The binder covered a mixed surface on a putative phage head-tail adaptor from Treponema. One side was helical, with acidic side chains set among aliphatic ones. The other was formed by strands carrying basic and hydrophobic residues, next to a glycine-rich loop.

Target sequence: MVGDIDVLRKDTEEIININPIEIIFIRNEKQEDAFGNIKNIEKRTETQRVRIAELSHNETDRLIQEGLLKNHVVNITARYNANIQSGDKFDFCGNRYEVEFIRKITVGGYDNVFKMSGKAKEINEATE

Starting minibinder, 63 residues: QEKRINYLIYYDYDDKEYKRVSLKSITDEEFQKVIDYYKIFADPGDPIVDIRLTRRLRRLVNR

Structure prediction before any mutation:
Amino acid sequence: MVGDIDVLRKDTEEIININPIEIIFIRNEKQEDAFGNIKNIEKRTETQRVRIAELSHNETDRLIQEGLLKNHVVNITARYNANIQSGDKFDFCGNRYEVEFIRKITVGGYDNVFKMSGKAKEINEATE
Amino acid sequence: QEKRINYLIYYDYDDKEYKRVSLKSITDEEFQKVIDYYKIFADPGDPIVDIRLTRRLRRLVNR
Repeated sequence: MVGDIDVLRKDTEEIININPIEIIFIRNEKQEDAFGNIKNIEKRTETQRVRIAELSHNETDRLIQEGLLKNHVVNITARYNANIQSGDKFDFCGNRYEVEFIRKITVGGYDNVFKMSGKAKEINEATE
Repeated sequence: QEKRINYLIYYDYDDKEYKRVSLKSITDEEFQKVIDYYKIFADPGDPIVDIRLTRRLRRLVNR
């Protein structure tokens, strides 16, 4: 018999699969070289299937008018066990985004994670 | 293993605390507070996600 959390996790898969996109996230890590210098090392995640959705037009327009948002913001929906962290970068539709936050979403308690959800903001970096 | 959900959580803005509500005794008012919690805090701004989550939570209440 399928458990309650498994039903919600499966529904998350169905939501993603309405209009899925495959993303490789770019993550900076700090590493120390042999001389004690700290260097940023860029690494890439595995390809991950996620859902990207735009913030509503009215909210985006108001924030731009107030000078609070220069670039687009998107919502991310992912599997409960996705490999995504705040600060990760990715390319989407010709623009580069940085994950502002991403959270595990629970039902009925902290152990019952059924999806990950968050936001990413377009940044002024060259895509590659 | 199967996992069974017996309660839902919402944030009570008047009392400034998280509240638990049992699926066996949840009222329509409490259910709406749970939905509002997900729409405002947990699951920002994707109406397709909001609609499907609401539907699934109603099924849990009505099981």

All structures and outcomes here were predicted by computation, and no binding was measured. Each variant was made from the best design so far, called the template, and compared with it. Mutations always refer to the binder.

## Variant 1: p.Phe41Tyr

In the first helix, p.Phe41Tyr scored level with the template and was not kept. Phenylalanine had only grazed target Arg103, whereas tyrosine lay against it and hydrogen-bonded to it through the backbone. Binder Ile9 meanwhile lost contact with target Gly108, perhaps offsetting the gain.

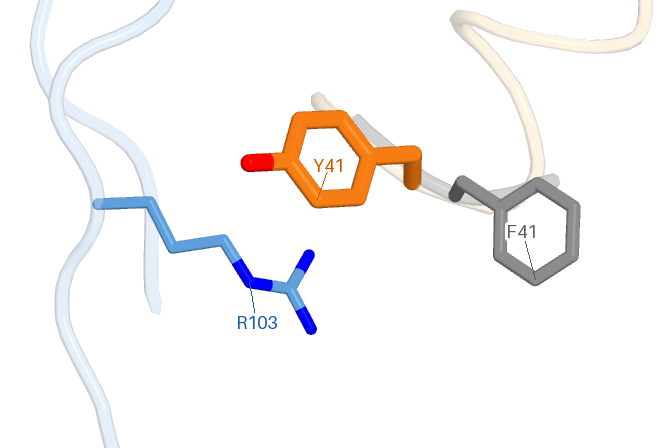
p.Phe41Tyr beside target Arg103, with the old side chain gray, the new one orange and the target blue. Dashes in these pictures mark polar contacts in a single prediction; a bond that most other predictions lack is treated as absent in the text.

## Variant 2: p.Tyr7Ser, p.Arg52Met, p.Arg56Lys

Together, p.Tyr7Ser, p.Arg52Met and p.Arg56Lys scored below the template. Binder Tyr7, in the first strand, had hydrogen-bonded to the backbone of target Gly108, and both arginines, in the second helix, had formed salt bridges with target Asp11. The variant could not be placed reliably, and no single mutation could be blamed.

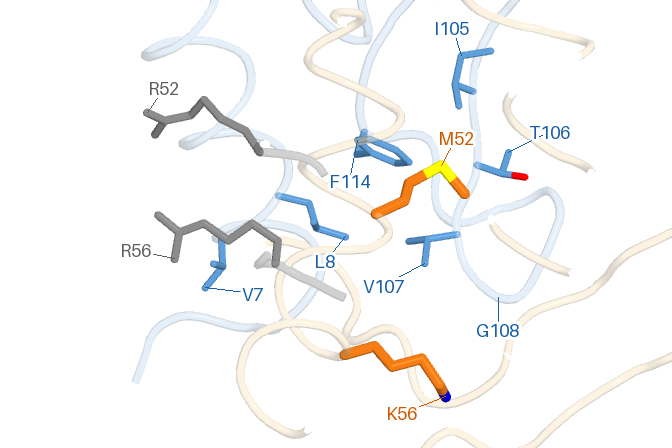
p.Arg56Lys and p.Arg52Met overlaid on the template's pose, with target Val7, Leu8 and Phe114.

## Variant 3: p.Asp46Pro

The loop mutation p.Asp46Pro fell far below the template. Aspartate had paired with target Arg51 and rested against target Ala53, while the proline variant had no dependable placement. Proline removes the charge and restricts the backbone, and either effect may have mattered.

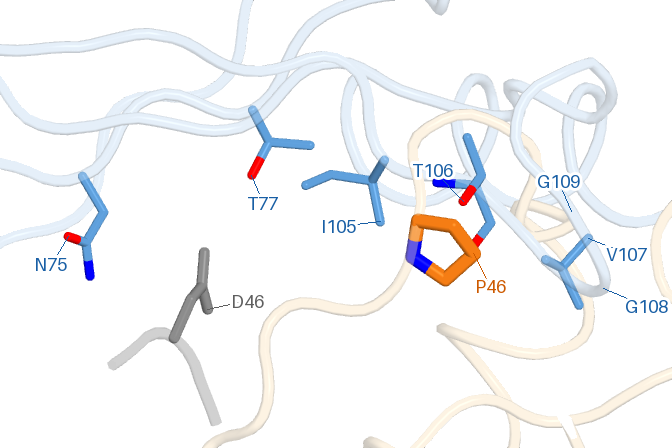
p.Asp46Pro overlaid on the template's pose, with target Asn75, Thr77 and Ile105.

## Variant 4: p.Glu2Leu, p.Ile5Phe, p.Tyr38Ile

Combining p.Glu2Leu, p.Ile5Phe and p.Tyr38Ile gave a score far below the template's, and the binding mode became uncertain. Binder Glu2 had made no lasting contact, but Ile5 had fitted against target Asp4 and Val107. Binder Tyr38 had covered target Ile105 and Phe114 and hydrogen-bonded to the backbone of Thr106. Isoleucine has neither its ring nor its hydroxyl, a plausible cost that was not tested alone.

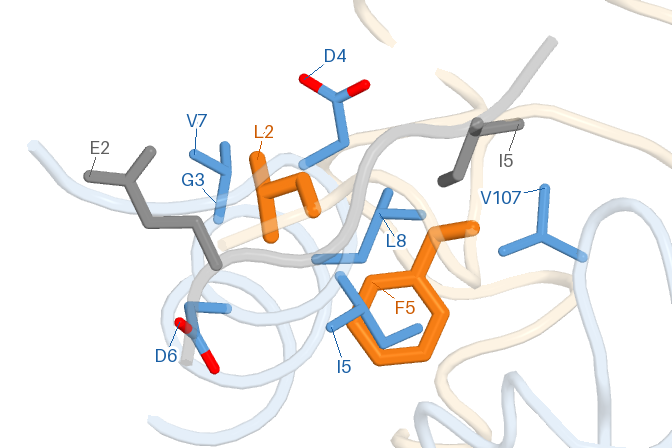
p.Ile5Phe and p.Glu2Leu superposed on the template's pose, with target Asp4, Ile5 and Val107.

## Variant 5: p.Ile5His, p.Ala42Met, p.Asp46Val

The variant carrying p.Ile5His, p.Ala42Met and p.Asp46Val scored far below the template. It had no trustworthy pose, leaving only the old contacts as a guide. Valine could not keep the salt bridge to target Arg51, histidine brought polarity where isoleucine had met target Val107, and methionine added bulk where alanine had brushed target Ser117. Any of these could have contributed.

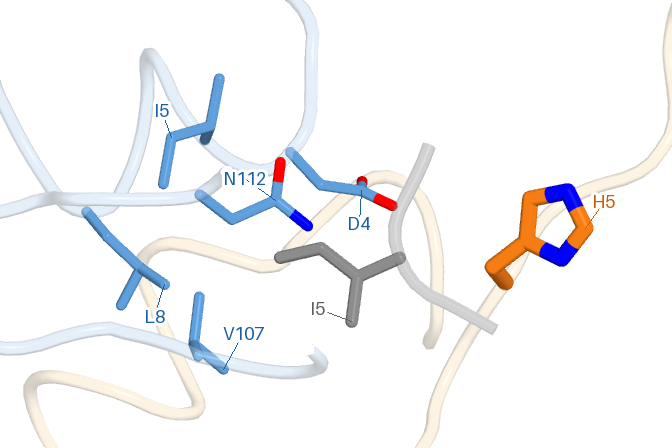
p.Ile5His superposed on the template's pose, with target Asp4, Leu8 and Val107.

## Variant 6: p.Arg56His

With p.Arg56His in the second helix, the design scored below the template. Histidine still lay against target Val7, Leu8 and Asp11, but the salt bridge to Asp11 became a hydrogen bond. Histidine is shorter and mostly neutral, so it was probably a poorer partner for the carboxylate.

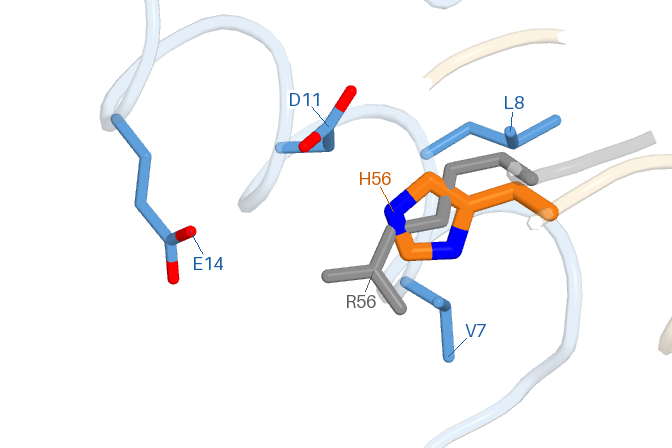
p.Arg56His with target Val7, Leu8, Asp11 and Glu14.

## Variant 7: p.Arg52Lys

In the same helix, p.Arg52Lys scored far above the template and was carried forward. Arginine had formed salt bridges with target Asp11 and Glu14 and leaned on Ile15; lysine kept only the Ile15 contact. Elsewhere, the backbone of binder Ala42 gained a hydrogen bond to target Ser117. These changes did not readily explain so large a gain, but they suggested that the salt bridges were dispensable.

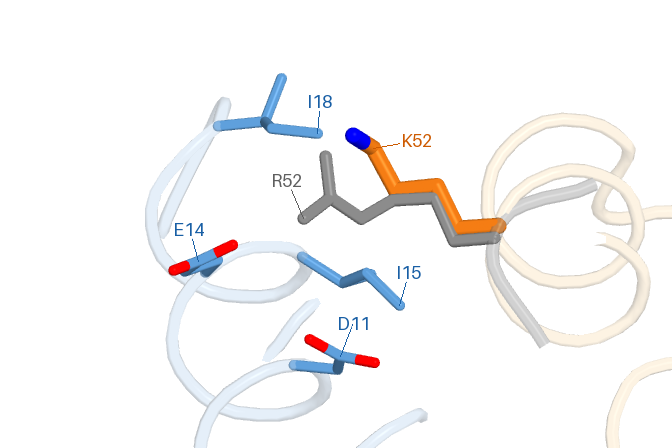
p.Arg52Lys with target Asp11, Glu14, Ile15 and Ile18.

## Variant 8: p.Ala42Gly

The first-helix mutation p.Ala42Gly scored about the same as the new template, which stayed in place. Alanine had touched target Ile105 and hydrogen-bonded to Ser117, whereas glycine hardly reached either. Those contacts therefore seemed to contribute little by themselves.

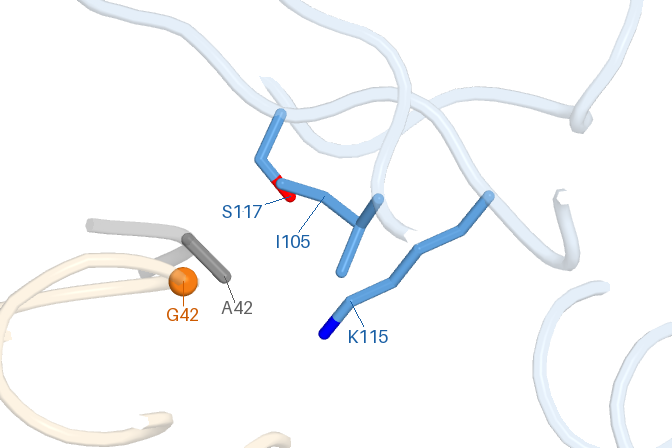
p.Ala42Gly near target Ile105, Lys115 and Ser117.

## Variant 9: p.Glu2Pro, p.Pro44Gly, p.Lys52Val

As a set, p.Glu2Pro, p.Pro44Gly and p.Lys52Val scored above the template, and all were kept. Binder Pro2 met target Met1, where glutamate had lacked a steady partner. Binder Val52 retained target Ile15 and also lay against Asp11. In the loop, Gly44 only skimmed target Lys119, on which proline had rested, and binder Asp43 lost a hydrogen bond to target Thr77. Added packing or a freer loop may have helped, but the effects could not be separated.

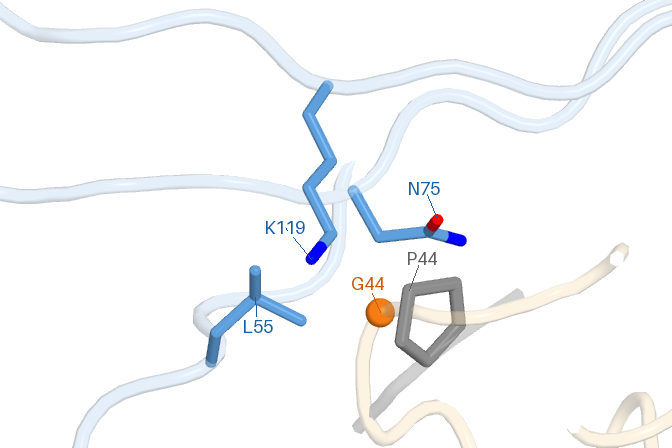
p.Pro44Gly near target Leu55, Asn75 and Lys119.

## Variant 10: p.Lys3Asn

Near the amino terminus, p.Lys3Asn left the score essentially unchanged and was not adopted. Asparagine gave up lysine's contacts with target Asn112 and touched target Gly3 instead. The backbone-to-backbone hydrogen bond with target Asp4 survived, and probably mattered more than the side chain.

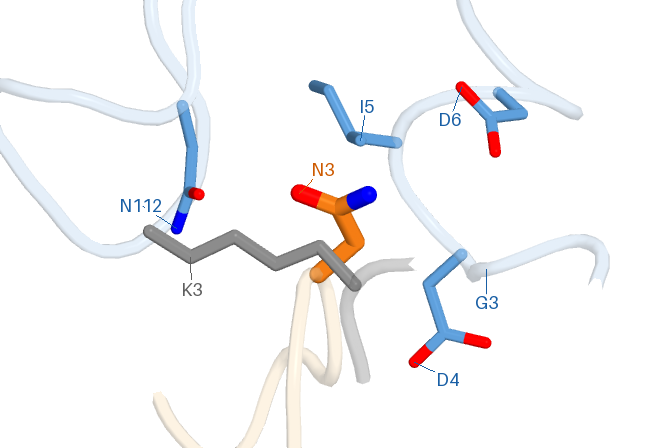
p.Lys3Asn with target Gly3, Asp4 and Asn112.

## Variant 11: p.Ile9Asp

Placing p.Ile9Asp in the first strand lifted the score above the template's, and this variant became the template. Isoleucine had lain on target Gly108, while aspartate scarcely reached Gly109. Binder Tyr7 lost its hydrogen bond to target Gly108 and settled against Gly109, and binder Val49 lost its packing on target Ile15. The contacts offered no clear reason for the improvement.

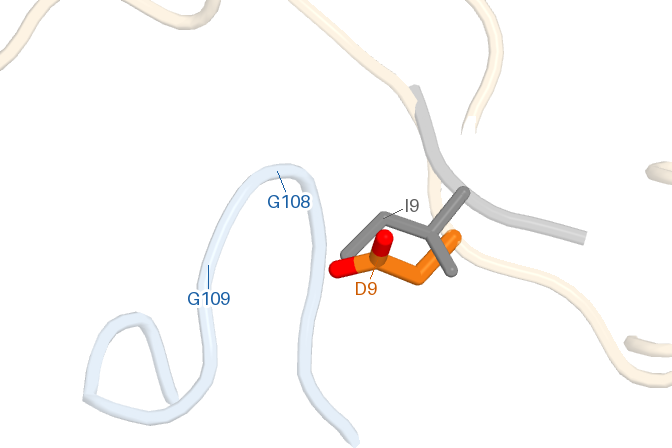
p.Ile9Asp beside target Gly108 and Gly109.

## Variant 12: p.Val49Ala

In the second helix, p.Val49Ala scored on a par with the template, so valine stayed. Both side chains made only glancing contact with target Ile15 and Lys115. There was apparently little packing to lose by shortening this residue.

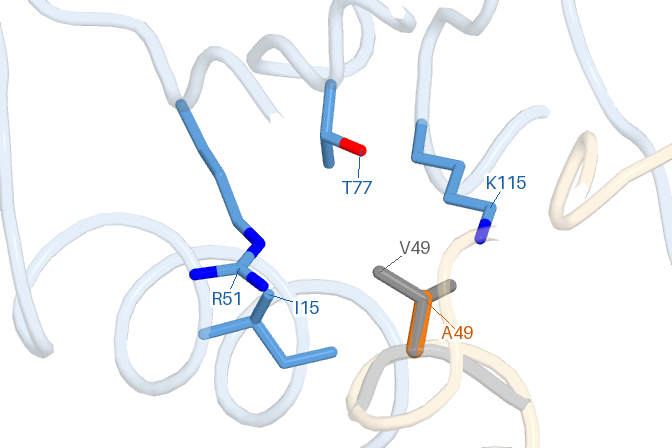
p.Val49Ala among target Ile15, Arg51, Thr77 and Lys115.

## Variant 13: p.Arg4Asn, p.Ile5His, p.Tyr38Val

The combination of p.Arg4Asn, p.Ile5His and p.Tyr38Val scored far below the template and could not be positioned with confidence. Binder Arg4 had been marginal to the interface. Binder Ile5, however, had fitted against target Asp4, Ile5 and Val107, and binder Tyr38 against target Ile105 and Phe114. As in variant 4, disturbed packing was a likely cause, but positions 5 and 38 changed together.

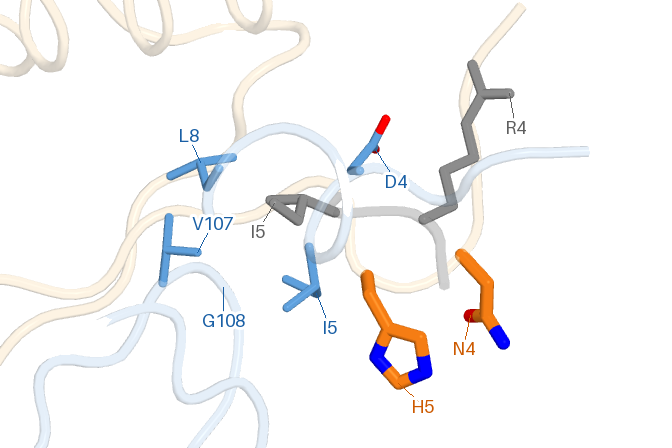
p.Ile5His and p.Arg4Asn overlaid on the template's pose, with target Asp4, Ile5 and Val107.

## Variant 14: p.Phe41Tyr

Repeated on the current template, p.Phe41Tyr again scored about level and was left out. Tyrosine preserved the packing on target Arg103 and Ile105, adding hydrogen bonds to Arg103 and the backbone of Lys104. Such bonds replace bonds to water, which may be why they brought no net gain.

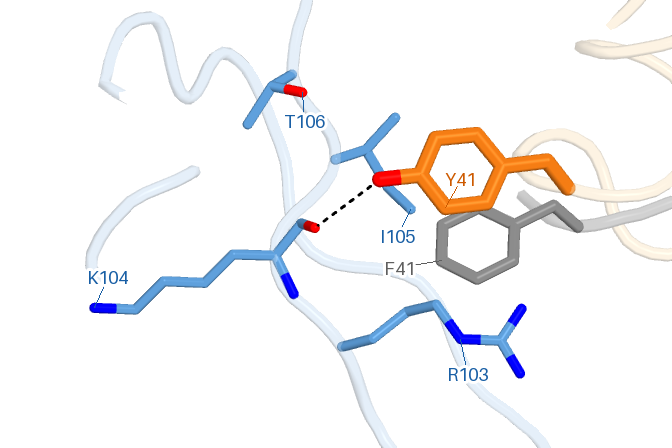
p.Phe41Tyr with target Arg103, Lys104 and Ile105.

## Variant 15: p.Arg56His

On this template, p.Arg56His scored far below its parent. Contact with target Val7 and Leu8 persisted, while the salt bridge to target Asp11 again gave way to a hydrogen bond. The repeated loss from this mutation alone supported a role for a long, positively charged side chain.

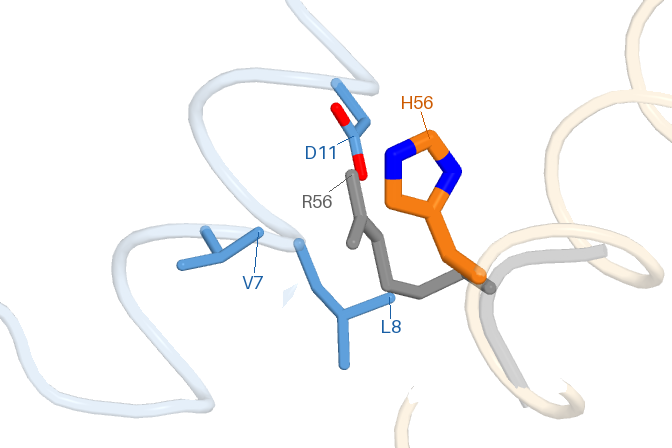
p.Arg56His beside target Val7, Leu8 and Asp11.

## Variant 16: p.Phe41Ile, p.Asp46Trp, p.Val49Thr

With p.Phe41Ile, p.Asp46Trp and p.Val49Thr, the score dropped far below the template's. Binder Trp46 lay on target Arg51 and Ala53 without the salt bridge, and binder Ile41 hardly reached target Arg103 and Ile105. Binder residues 42 to 44 also lost polar links to target Ser117, Lys115 and Lys119. New contacts, from binder Thr49 to target Ile15 and binder Lys3 to target Asp111, apparently did not compensate.

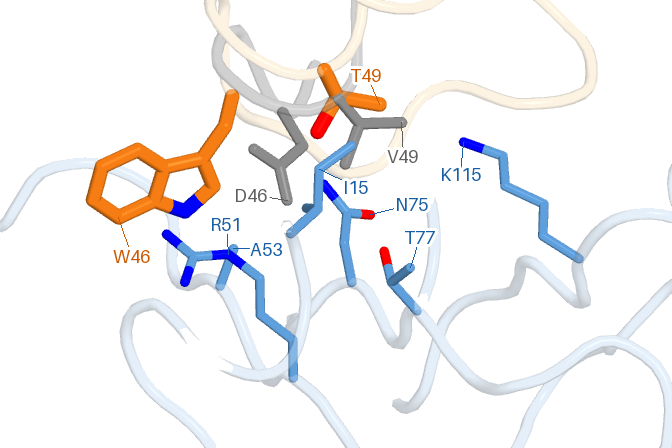
p.Asp46Trp and p.Val49Thr with target Ile15, Arg51 and Ala53.

## Variant 17: p.Ile5Gln, p.Leu60Gly, p.Arg63Lys

Introduced together, p.Ile5Gln, p.Leu60Gly and p.Arg63Lys scored far below the template, with no reliable binding mode. The original residues had converged on target Asp4: Ile5 by packing and a backbone hydrogen bond, Leu60 by packing, and Arg63 by a salt bridge. The mutations may have loosened this cluster, and glycine may also have destabilized the second helix.

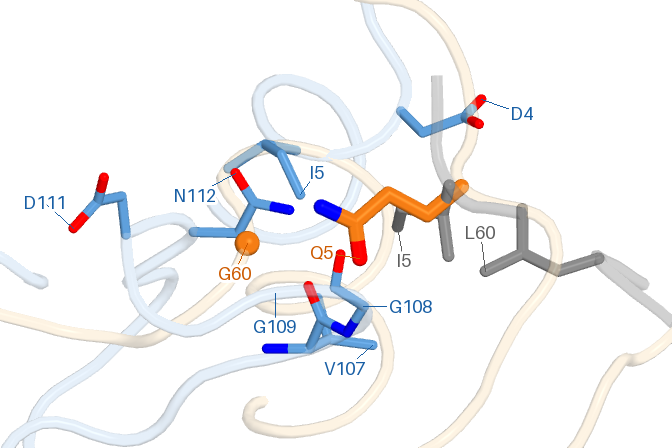
p.Ile5Gln and p.Leu60Gly superposed on the template's pose, with target Asp4, Ile5 and Val107.

## The best design

Variant 11 was the best overall: QPKRINYLDYYDYDDKEYKRVSLKSITDEEFQKVIDYYKIFADGGDPIVDIVLTRRLRRLVNR

It differed from the start by p.Glu2Pro, p.Ile9Asp, p.Pro44Gly and p.Arg52Val. It scored far above the starting design, and its interface was predicted with confidence.

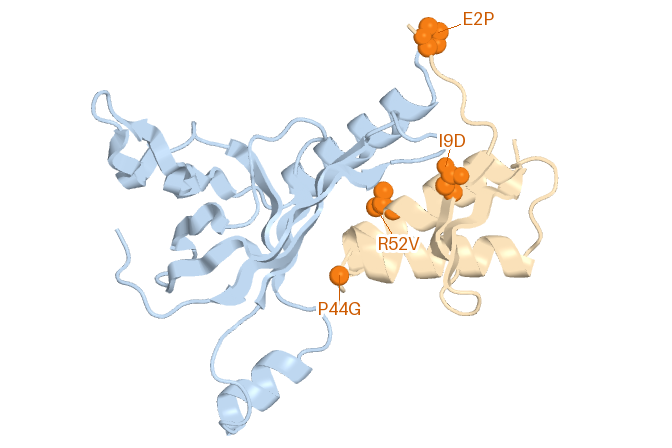
The final complex, with the target pale blue, the binder pale orange and the side chains that differ from the start as orange spheres.

## What the target wanted

The predictions favored an arginine at binder position 56, reaching target Asp11 while lying against Val7 and Leu8, and an aspartate at 46, facing target Arg51. Single mutations supported both. They also appeared to favor isoleucine at 5 against target Ile5 and Val107, tyrosine at 38 over target Ile105 and Phe114, and binder Leu60 and Arg63 around target Asp4, although that evidence came only from combined mutations.

At binder position 52, beside target Ile15, lysine was preferred to arginine, and valine served in the best design, so a salt bridge seemed unnecessary. Aspartate was preferred to isoleucine at the peripheral position 9. Binder positions 3, 41, 42 and 49 tolerated modest substitutions without benefit. The changes to avoid, by these predictions, were histidine at 56, loss of the aspartate at 46, and combinations that replaced the binder's Ile5 or removed the aromatic ring at 38.